# Editing an antibody Fv against a MerR family regulator

The target is a MerR family transcriptional regulator from the Terrabacteria group, possibly a single domain of it.

Target sequence (residues cited without a prefix): MKTVNEVSKIAGISIRTLQYYDKIGLLKPSAYSESGYRLYGDEDLKVLQSILLFKALEFPLKEIKEIITSKHYSRNLKLKDKV

Starting Fv (heavy chain H: and light chain L:, each numbered sequentially): VH: QVQLQQSGPELVRPGASVKMSCKASGYDLIYYAMHWVKQRPGQALEWIGMIFSLVNLITLNQKFRGKATLNVDKSSNTAYMQLSSLTSEDSAVYYCARQEILIFYWGQGTTLTVSS VL: DIQMTQSPASLSASVGETVTITCRASENIGNKLTWYQQKQGKSPQLLVYNANNLAEGVPSRFSGSGSGTQFSLKINSLQPEDFGGYFCQHLKGRRATFGGGTKLEVK

The two are predicted to dock like this:
Amino acid sequence: MKTVNEVSKIAGISIRTLQYYDKIGLLKPSAYSESGYRLYGDEDLKVLQSILLFKALEFPLKEIKEIITSKHYSRNLKLKDKV
Amino acid sequence: QVQLQQSGPELVRPGASVKMSCKASGYDLIYYAMHWVKQRPGQALEWIGMIFSLVNLITLNQKFRGKATLNVDKSSNTAYMQLSSLTSEDSAVYYCARQEILIFYWGQGTTLTVSS
Amino acid sequence: DIQMTQSPASLSASVGETVTITCRASENIGNKLTWYQQKQGKSPQLLVYNANNLAEGVPSRFSGSGSGTQFSLKINSLQPEDFGGYFCQHLKGRRATFGGGTKLEVK
């Protein structure tokens, strides 16, 4: 599990951007530490990479959220990881 | 290991069509945009178009409308490009490339020679 | 449509020299410019992304700079393996645009 600071460094995006993604429900942390810090797992980081790809293709955030929260997308992403 | 393996060299006559393949391994190609790029000998790279199968999106350079057709076969994890009505101007190396955010990961290229 | 103008088209230099290659965008593209090396008969290899970030495994003698419309790739103290082709790329949404390329040849 990784903190918002660690994810910000790995993904090359601001902490404020990650907090905004949490606020709008685009990417929520999977867990919280005993102290209440946001924690992100490996599956969250894969979703983040997909969000960043869709942003690069100039999809609006509302459309990105609809795609990544769909049943078919989430199921296909998990199958891809097993291959 | 992520790999893009393109089909072998093609030698064809003018007026024919050709279909090239780009087989992806190490990932499921439907989750990433796949681009196609033309490079004539000693010349700059020229973008042909992209296909993003997950969202049913195809975008072509206007110059290649009617020339190039892009497809994906999900079961074989393979992208295809068909070039029609071939002329000597189509003789080039053709690359497929997987888009990773703002970077391309390139295949090895397919050489097409169109000669009489 | 965005156009990328790369210069020079060809460049002769000796081992140990420092060279600079430039790309100019027809409109402001922020830092969204990528540099590739392409050896003859080979596919492109990533050098620099987001204008100034060196790709993993690329020697520190390579550096990128610029933002907006003007960008440079600098190669300090040329090595024999650095001779070959170089080009810039910009992705705007779903479309890619490439610079005209630079052929770096040994003098």

All structures and binding changes here were computed, not measured in the lab.

## Variant 1

H:Y31D, in CDR-H1, ranked lower than the baseline, the starting Fv. The tyrosine had packed against Y73, N76, L77 and K80 and hydrogen-bonded to the backbone of N76 and L77. With aspartate, the complex could not be placed reliably. A short, charged side chain probably suits this partly hydrophobic patch poorly.

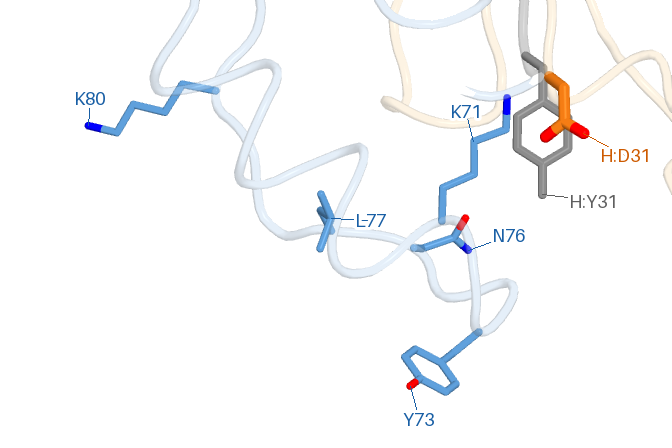
H:Y31D beside K71, Y73, N76, L77 and K80, with the old side chain gray, the new one orange and target residues blue. Each close-up shows one of several predicted models, with close polar atoms joined by dashes; the text follows the consensus of the predictions, so the two can differ.

## Variant 2

H:D28W/H:Y31H/H:I101V left predicted binding essentially unchanged. In CDR-H1, tryptophan extended a contact with K80 to L79, K82 and V83 and bonded to the L79 backbone. Histidine lost tyrosine's Y73 packing and L77 hydrogen bond. In CDR-H3, valine touched L52 as isoleucine had. Gains and losses may have cancelled, and the baseline stayed.

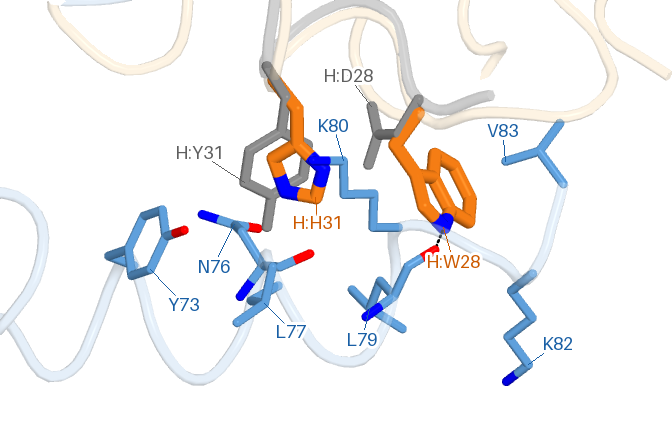
H:Y31H and H:D28W with Y73, N76, L77, L79, K80, K82 and V83.

## Variant 3

H:Y32G/H:I101G/L:G93I produced a large predicted loss and no trustworthy binding arrangement. The glycines removed side chains that had rested on helical L53 and L52. Isoleucine added bulk in CDR-L3, where the L:G93 backbone had hydrogen-bonded to E58. Either lost packing or crowding could have been responsible.

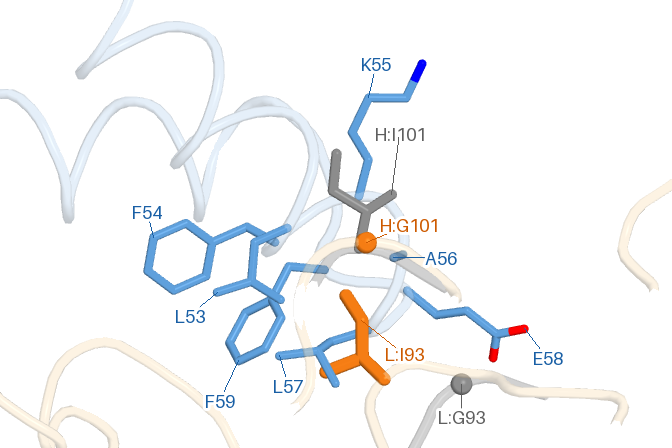
L:G93I and H:I101G overlaid on the earlier design's pose, near the stretch from L53 to F59.

## Variant 4

With H:Y32D, in CDR-H1, predicted binding was about the same. Aspartate preserved tyrosine's contact with L53 and added a salt bridge to K80. The ring therefore seemed dispensable, but the new charge pair brought no net benefit, and the edit was not kept.

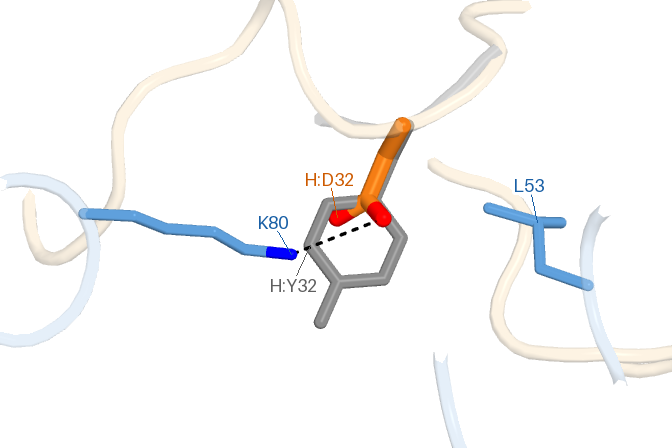
H:Y32D with L53 and K80.

## Variant 5

L:R94Q, in CDR-L3, reduced predicted binding. Arginine had hydrogen-bonded to the L57 backbone, whereas the shorter, neutral glutamine only grazed L57, and the binder shifted on the target. Arginine's reach or charge may have helped position this baseline.

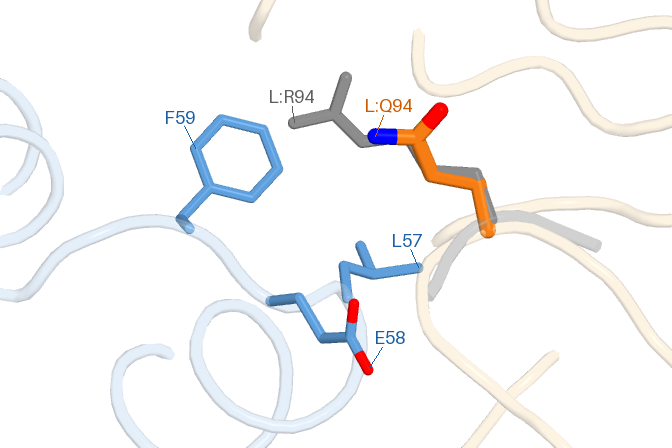
L:R94Q with L57, E58 and F59.

## Variant 6

H:Y31S/H:L54M ranked below the baseline. Serine gave up tyrosine's packing and hydrogen bonds, merely brushing L53 and N76. In CDR-H2, methionine retained leucine's Y73 contact and also reached F54. The emptied space at H:31 was the likelier cause, though the edits were not separated.

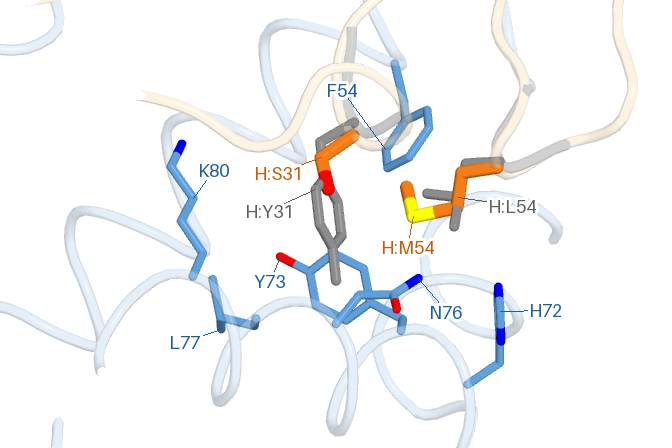
H:Y31S and H:L54M with F54, H72, Y73, N76, L77 and K80.

## Variant 7

Predicted binding fell sharply with H:I30T/H:L57E/L:G93S, and the docking became uncertain. H:I30, in CDR-H1, had scarcely touched N76, while H:L57, in CDR-H2, had packed on F59. Putting a charge against that aromatic ring may have been costly, as may adding a side chain at L:93, next to E58.

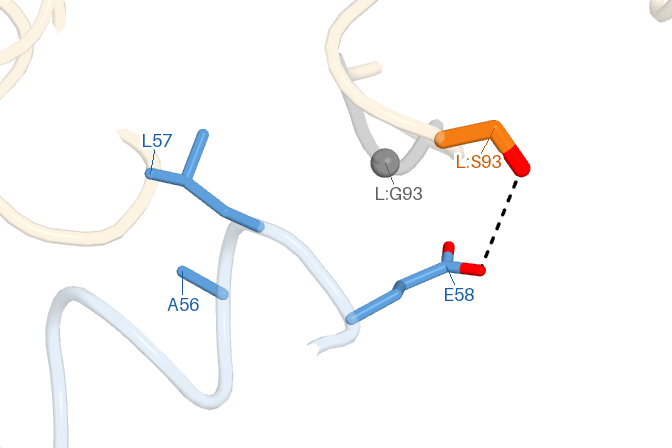
L:G93S with A56, L57 and E58.

## Variant 8

H:D28E/H:A33I/L:G93F ranked far lower, with no dependable pose. Glutamate lengthened the acid beside K80. The other edits enlarged small residues: H:A33, in CDR-H1 just within reach of L57, and L:G93, at E58. Crowding was plausible, but could not be assigned to one edit.

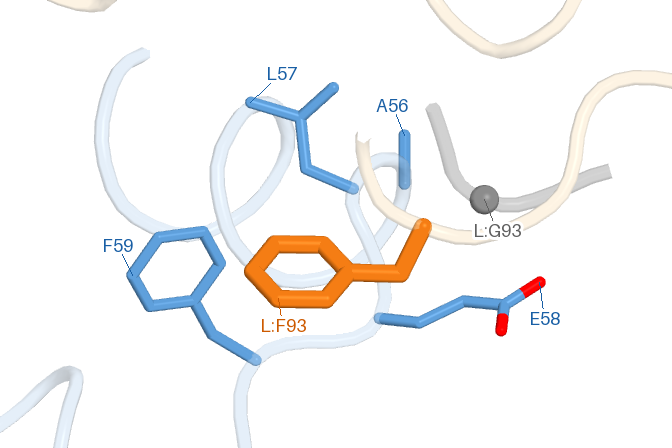
L:G93F with A56, L57, E58 and F59.

## Variant 9

H:L54F/L:G93R gave a predicted loss. Phenylalanine packed on Y73 as leucine had, and arginine kept the backbone bond to E58 while adding packing there. Hydrogen bonds also appeared from H:Y32 to D81 and from H:E100 to Q49. These contacts did not explain the loss, but showed that L:93 could carry a long side chain and still bond to E58.

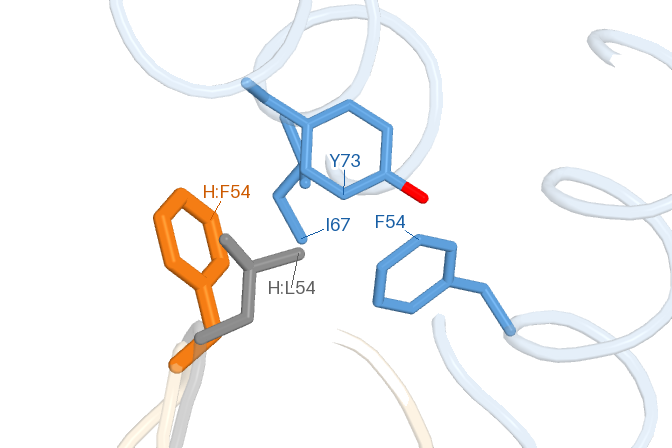
H:L54F with F54, I67 and Y73.

## Variant 10

H:F52W/H:I101T/L:K92R greatly reduced predicted binding, leaving the complex poorly defined. H:F52, in CDR-H2, had lain against F54 and L57, where tryptophan may have been too large. Threonine brought a polar group to the hydrophobic L52 contact. The conservative CDR-L3 edit replaced a lysine that had only skimmed E58.

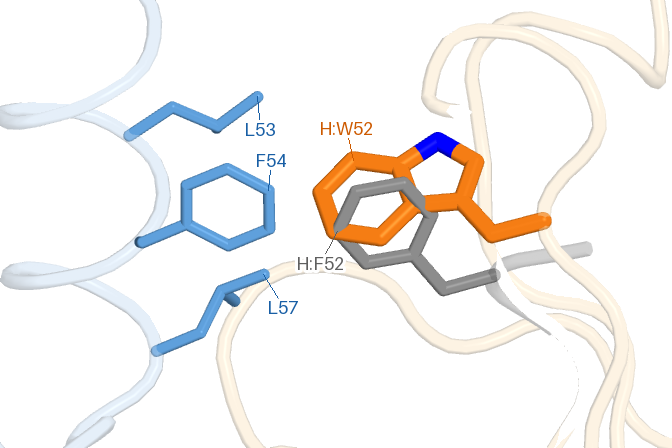
H:F52W with L53, F54 and L57.

## Variant 11

A large predicted loss followed H:D28N/L:G93P, and no convincing pose emerged. Asparagine removed the charge beside K80. Proline restricts the backbone and lacks an amide hydrogen, so it may have disrupted the L:93 bond to E58, although it was not tested alone.

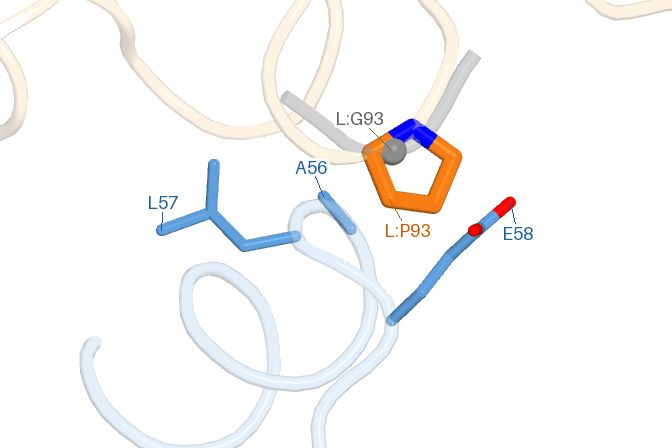
L:G93P overlaid on the earlier design's pose, with A56, L57 and E58.

## Variant 12

H:L54R/H:V55P/H:I101L ranked far below the baseline and could not be docked with confidence. The original residues had packed on Y73, I67 and L52, respectively. Adjacent charge and proline in CDR-H2 seemed more disruptive than the isoleucine-to-leucine swap, but their effects could not be separated.

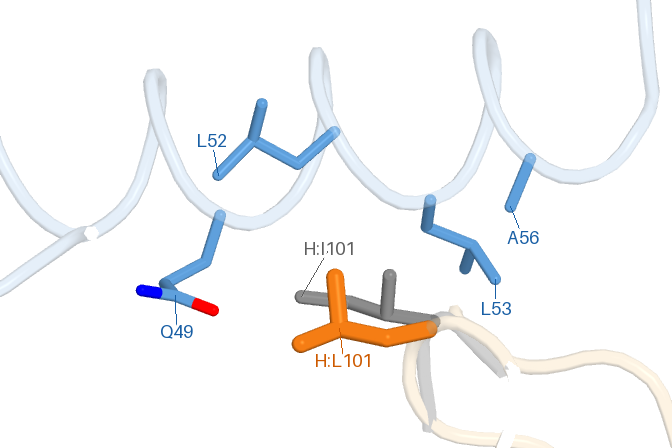
H:I101L overlaid on the earlier design's pose, with Q49, L52, L53 and A56.

## Variant 13

H:Y31L/L:L91Q gave a predicted gain and became the baseline. Leucine held Y73, N76 and L77 without tyrosine's hydrogen bonds or K80 contact, suggesting that nonpolar packing was sufficient here. In CDR-L3, glutamine lightly touched L57, where its predecessor had made no stable contact.

Elsewhere, hydrogen bonds formed from the H:L54 backbone to H72, from H:K74 to N76 and from H:E100 to Q49. The L:R94 bond to L57 disappeared, so it was apparently not essential in this arrangement. Neither edit could be credited alone.

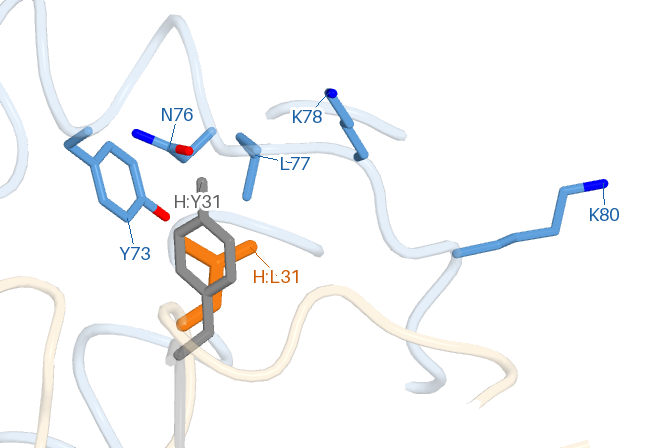
H:Y31L with Y73, N76, L77, K78 and K80.

## Variant 14

H:Y32H/H:E100D ranked level with the new baseline and was not adopted. Histidine packed on L53 as tyrosine had. In CDR-H3, the shorter aspartate lost glutamate's hydrogen bond to Q49, suggesting that this bond contributed little.

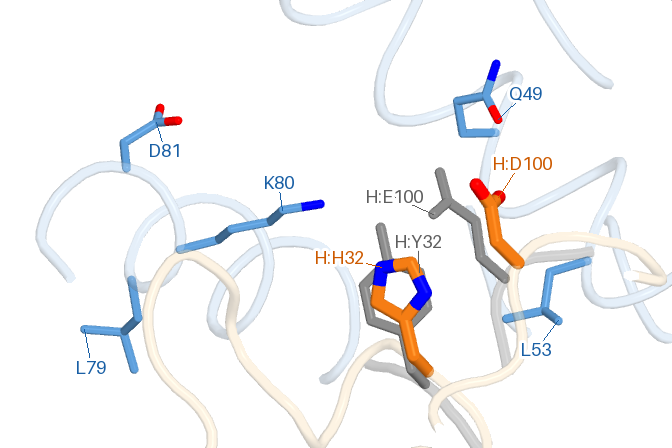
H:Y32H and H:E100D with Q49, L53, L79, K80 and D81.

## Variant 15

Predicted binding improved with H:I30V/H:A33P/H:E100V, and all of these edits were carried forward. H:V30 maintained isoleucine's packing on N76. Proline settled against L53, where alanine had only grazed L53 and L57. H:V100 packed on Q49 instead of hydrogen-bonding to it.

H:Y32 left L53 and bonded to Q49, which H:I101 also touched, while H:K74 lost its N76 bond. A stiffer CDR-H1 or the removal of an interface charge might have helped, but neither was isolated.

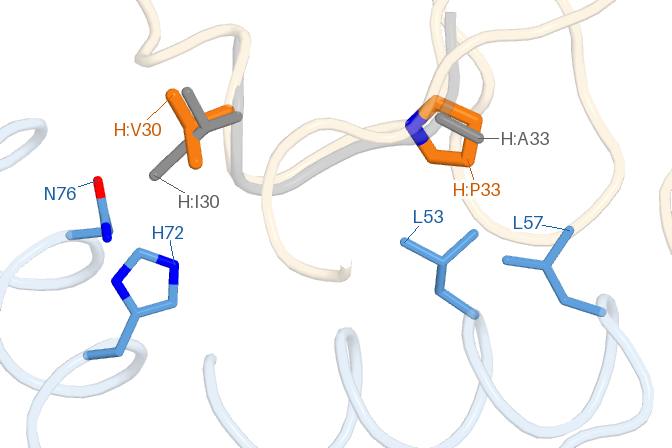
H:A33P and H:I30V with L53, L57, H72 and N76.

## Variant 16

H:D28N ranked higher and became the baseline. Aspartate had by now been in only faint contact with N76 and L79. Asparagine, whose amide can both donate and accept, hydrogen-bonded to the backbone and side chain of N76, which probably explained the predicted gain. Its different showing in variant 11 may have reflected L:G93P or the older baseline.

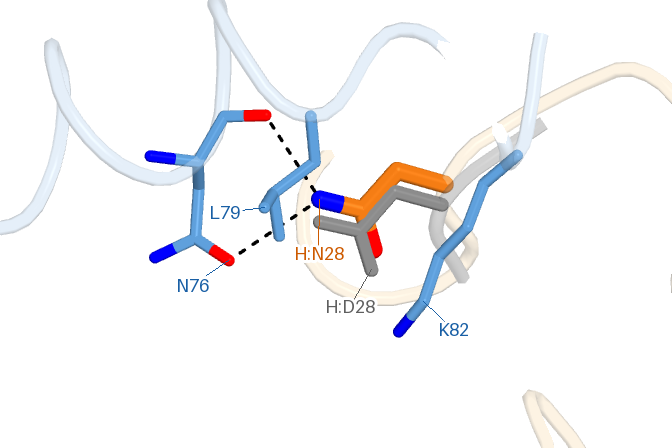
H:D28N with N76, L79 and K82.

## Variant 17

H:Y32M/H:P33L/H:L54I reduced predicted binding. Methionine lost tyrosine's hold on Q49, while leucine extended proline's L53 contact to L57. Isoleucine kept F54 and Y73 and added packing on H72 and N76, but lost the backbone bond to H72. Contacts from H:L102 to A56 and L:G93 to E58 also vanished. The extra packing apparently did not offset these losses.

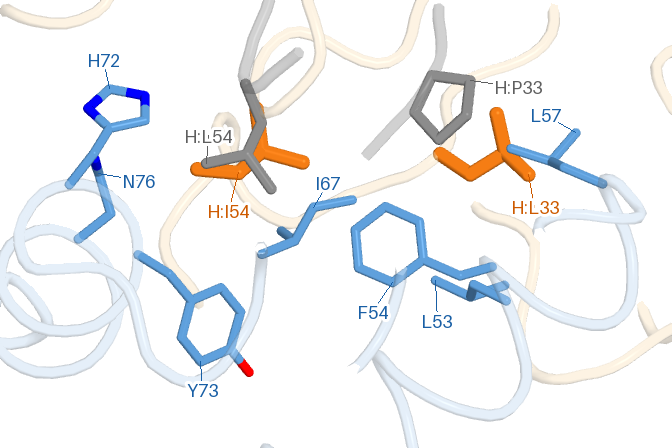
H:L54I and H:P33L with L53, F54, L57, I67, H72, Y73 and N76.

## Variant 18

H:L31F/H:L54I resulted in a predicted loss. Phenylalanine added K80 to leucine's contacts, and H:P33 reached L57. Isoleucine packed on H72, Y73 and N76 but gave up F54 and the H72 hydrogen bond. Both H:N28 and H:V30 lost their hold on N76, perhaps because the larger ring or the branched isoleucine displaced them.

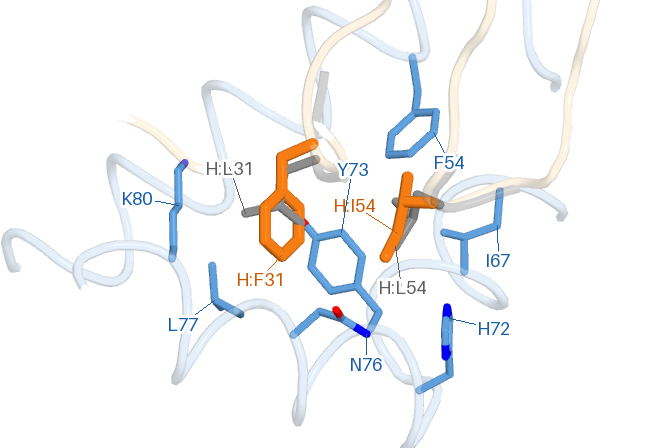
H:L31F and H:L54I with F54, I67, H72, Y73, N76, L77 and K80.

## The final design

Variant 16 was the best overall, carrying H:D28N/H:I30V/H:Y31L/H:A33P/H:E100V/L:L91Q. It ranked far above the starting Fv, with a confidently predicted interface.

Final Fv: VH: QVQLQQSGPELVRPGASVKMSCKASGYNLVLYPMHWVKQRPGQALEWIGMIFSLVNLITLNQKFRGKATLNVDKSSNTAYMQLSSLTSEDSAVYYCARQVILIFYWGQGTTLTVSS VL: DIQMTQSPASLSASVGETVTITCRASENIGNKLTWYQQKQGKSPQLLVYNANNLAEGVPSRFSGSGSGTQFSLKINSLQPEDFGGYFCQHQKGRRATFGGGTKLEVK

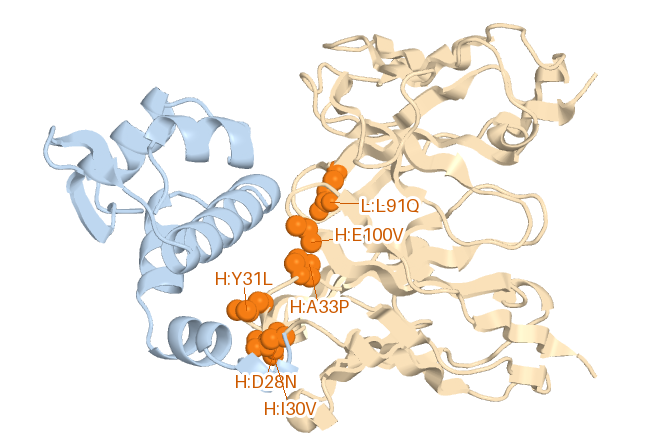
The final complex, with the target pale blue, the binder pale orange and side chains that differ from the start as orange spheres.

## What this target wants from a binder

The predictions favored nonpolar coverage of the target's helices, led by the heavy chain. H:L31 covered Y73, N76 and L77, with H:V30 also on N76. H:F52 lay across L53, F54 and L57, H:L54 met F54 and Y73, and H:V55 met F54 and I67. H:P33 and H:Q99 packed on L53, while aliphatic H:I101 and H:L102 covered L52 and A56.

Around this packing, they favored hydrogen bonds from neutral groups: H:N28 to N76, H:Y32 to Q49, the H:L54 backbone to H72 and the L:G93 backbone to E58. H:N28 was the only improvement isolated by a single edit.

The predictions argued against small polar or acidic residues at H:31, and against glutamine at L:94 in the starting Fv. Every variant replacing H:L54 or L:G93 also ranked lower, though always alongside other edits. Extra bulk or a salt bridge was not enough in itself, so the favored binder has moderately sized hydrophobic side chains that leave neighboring hydrogen bonds intact.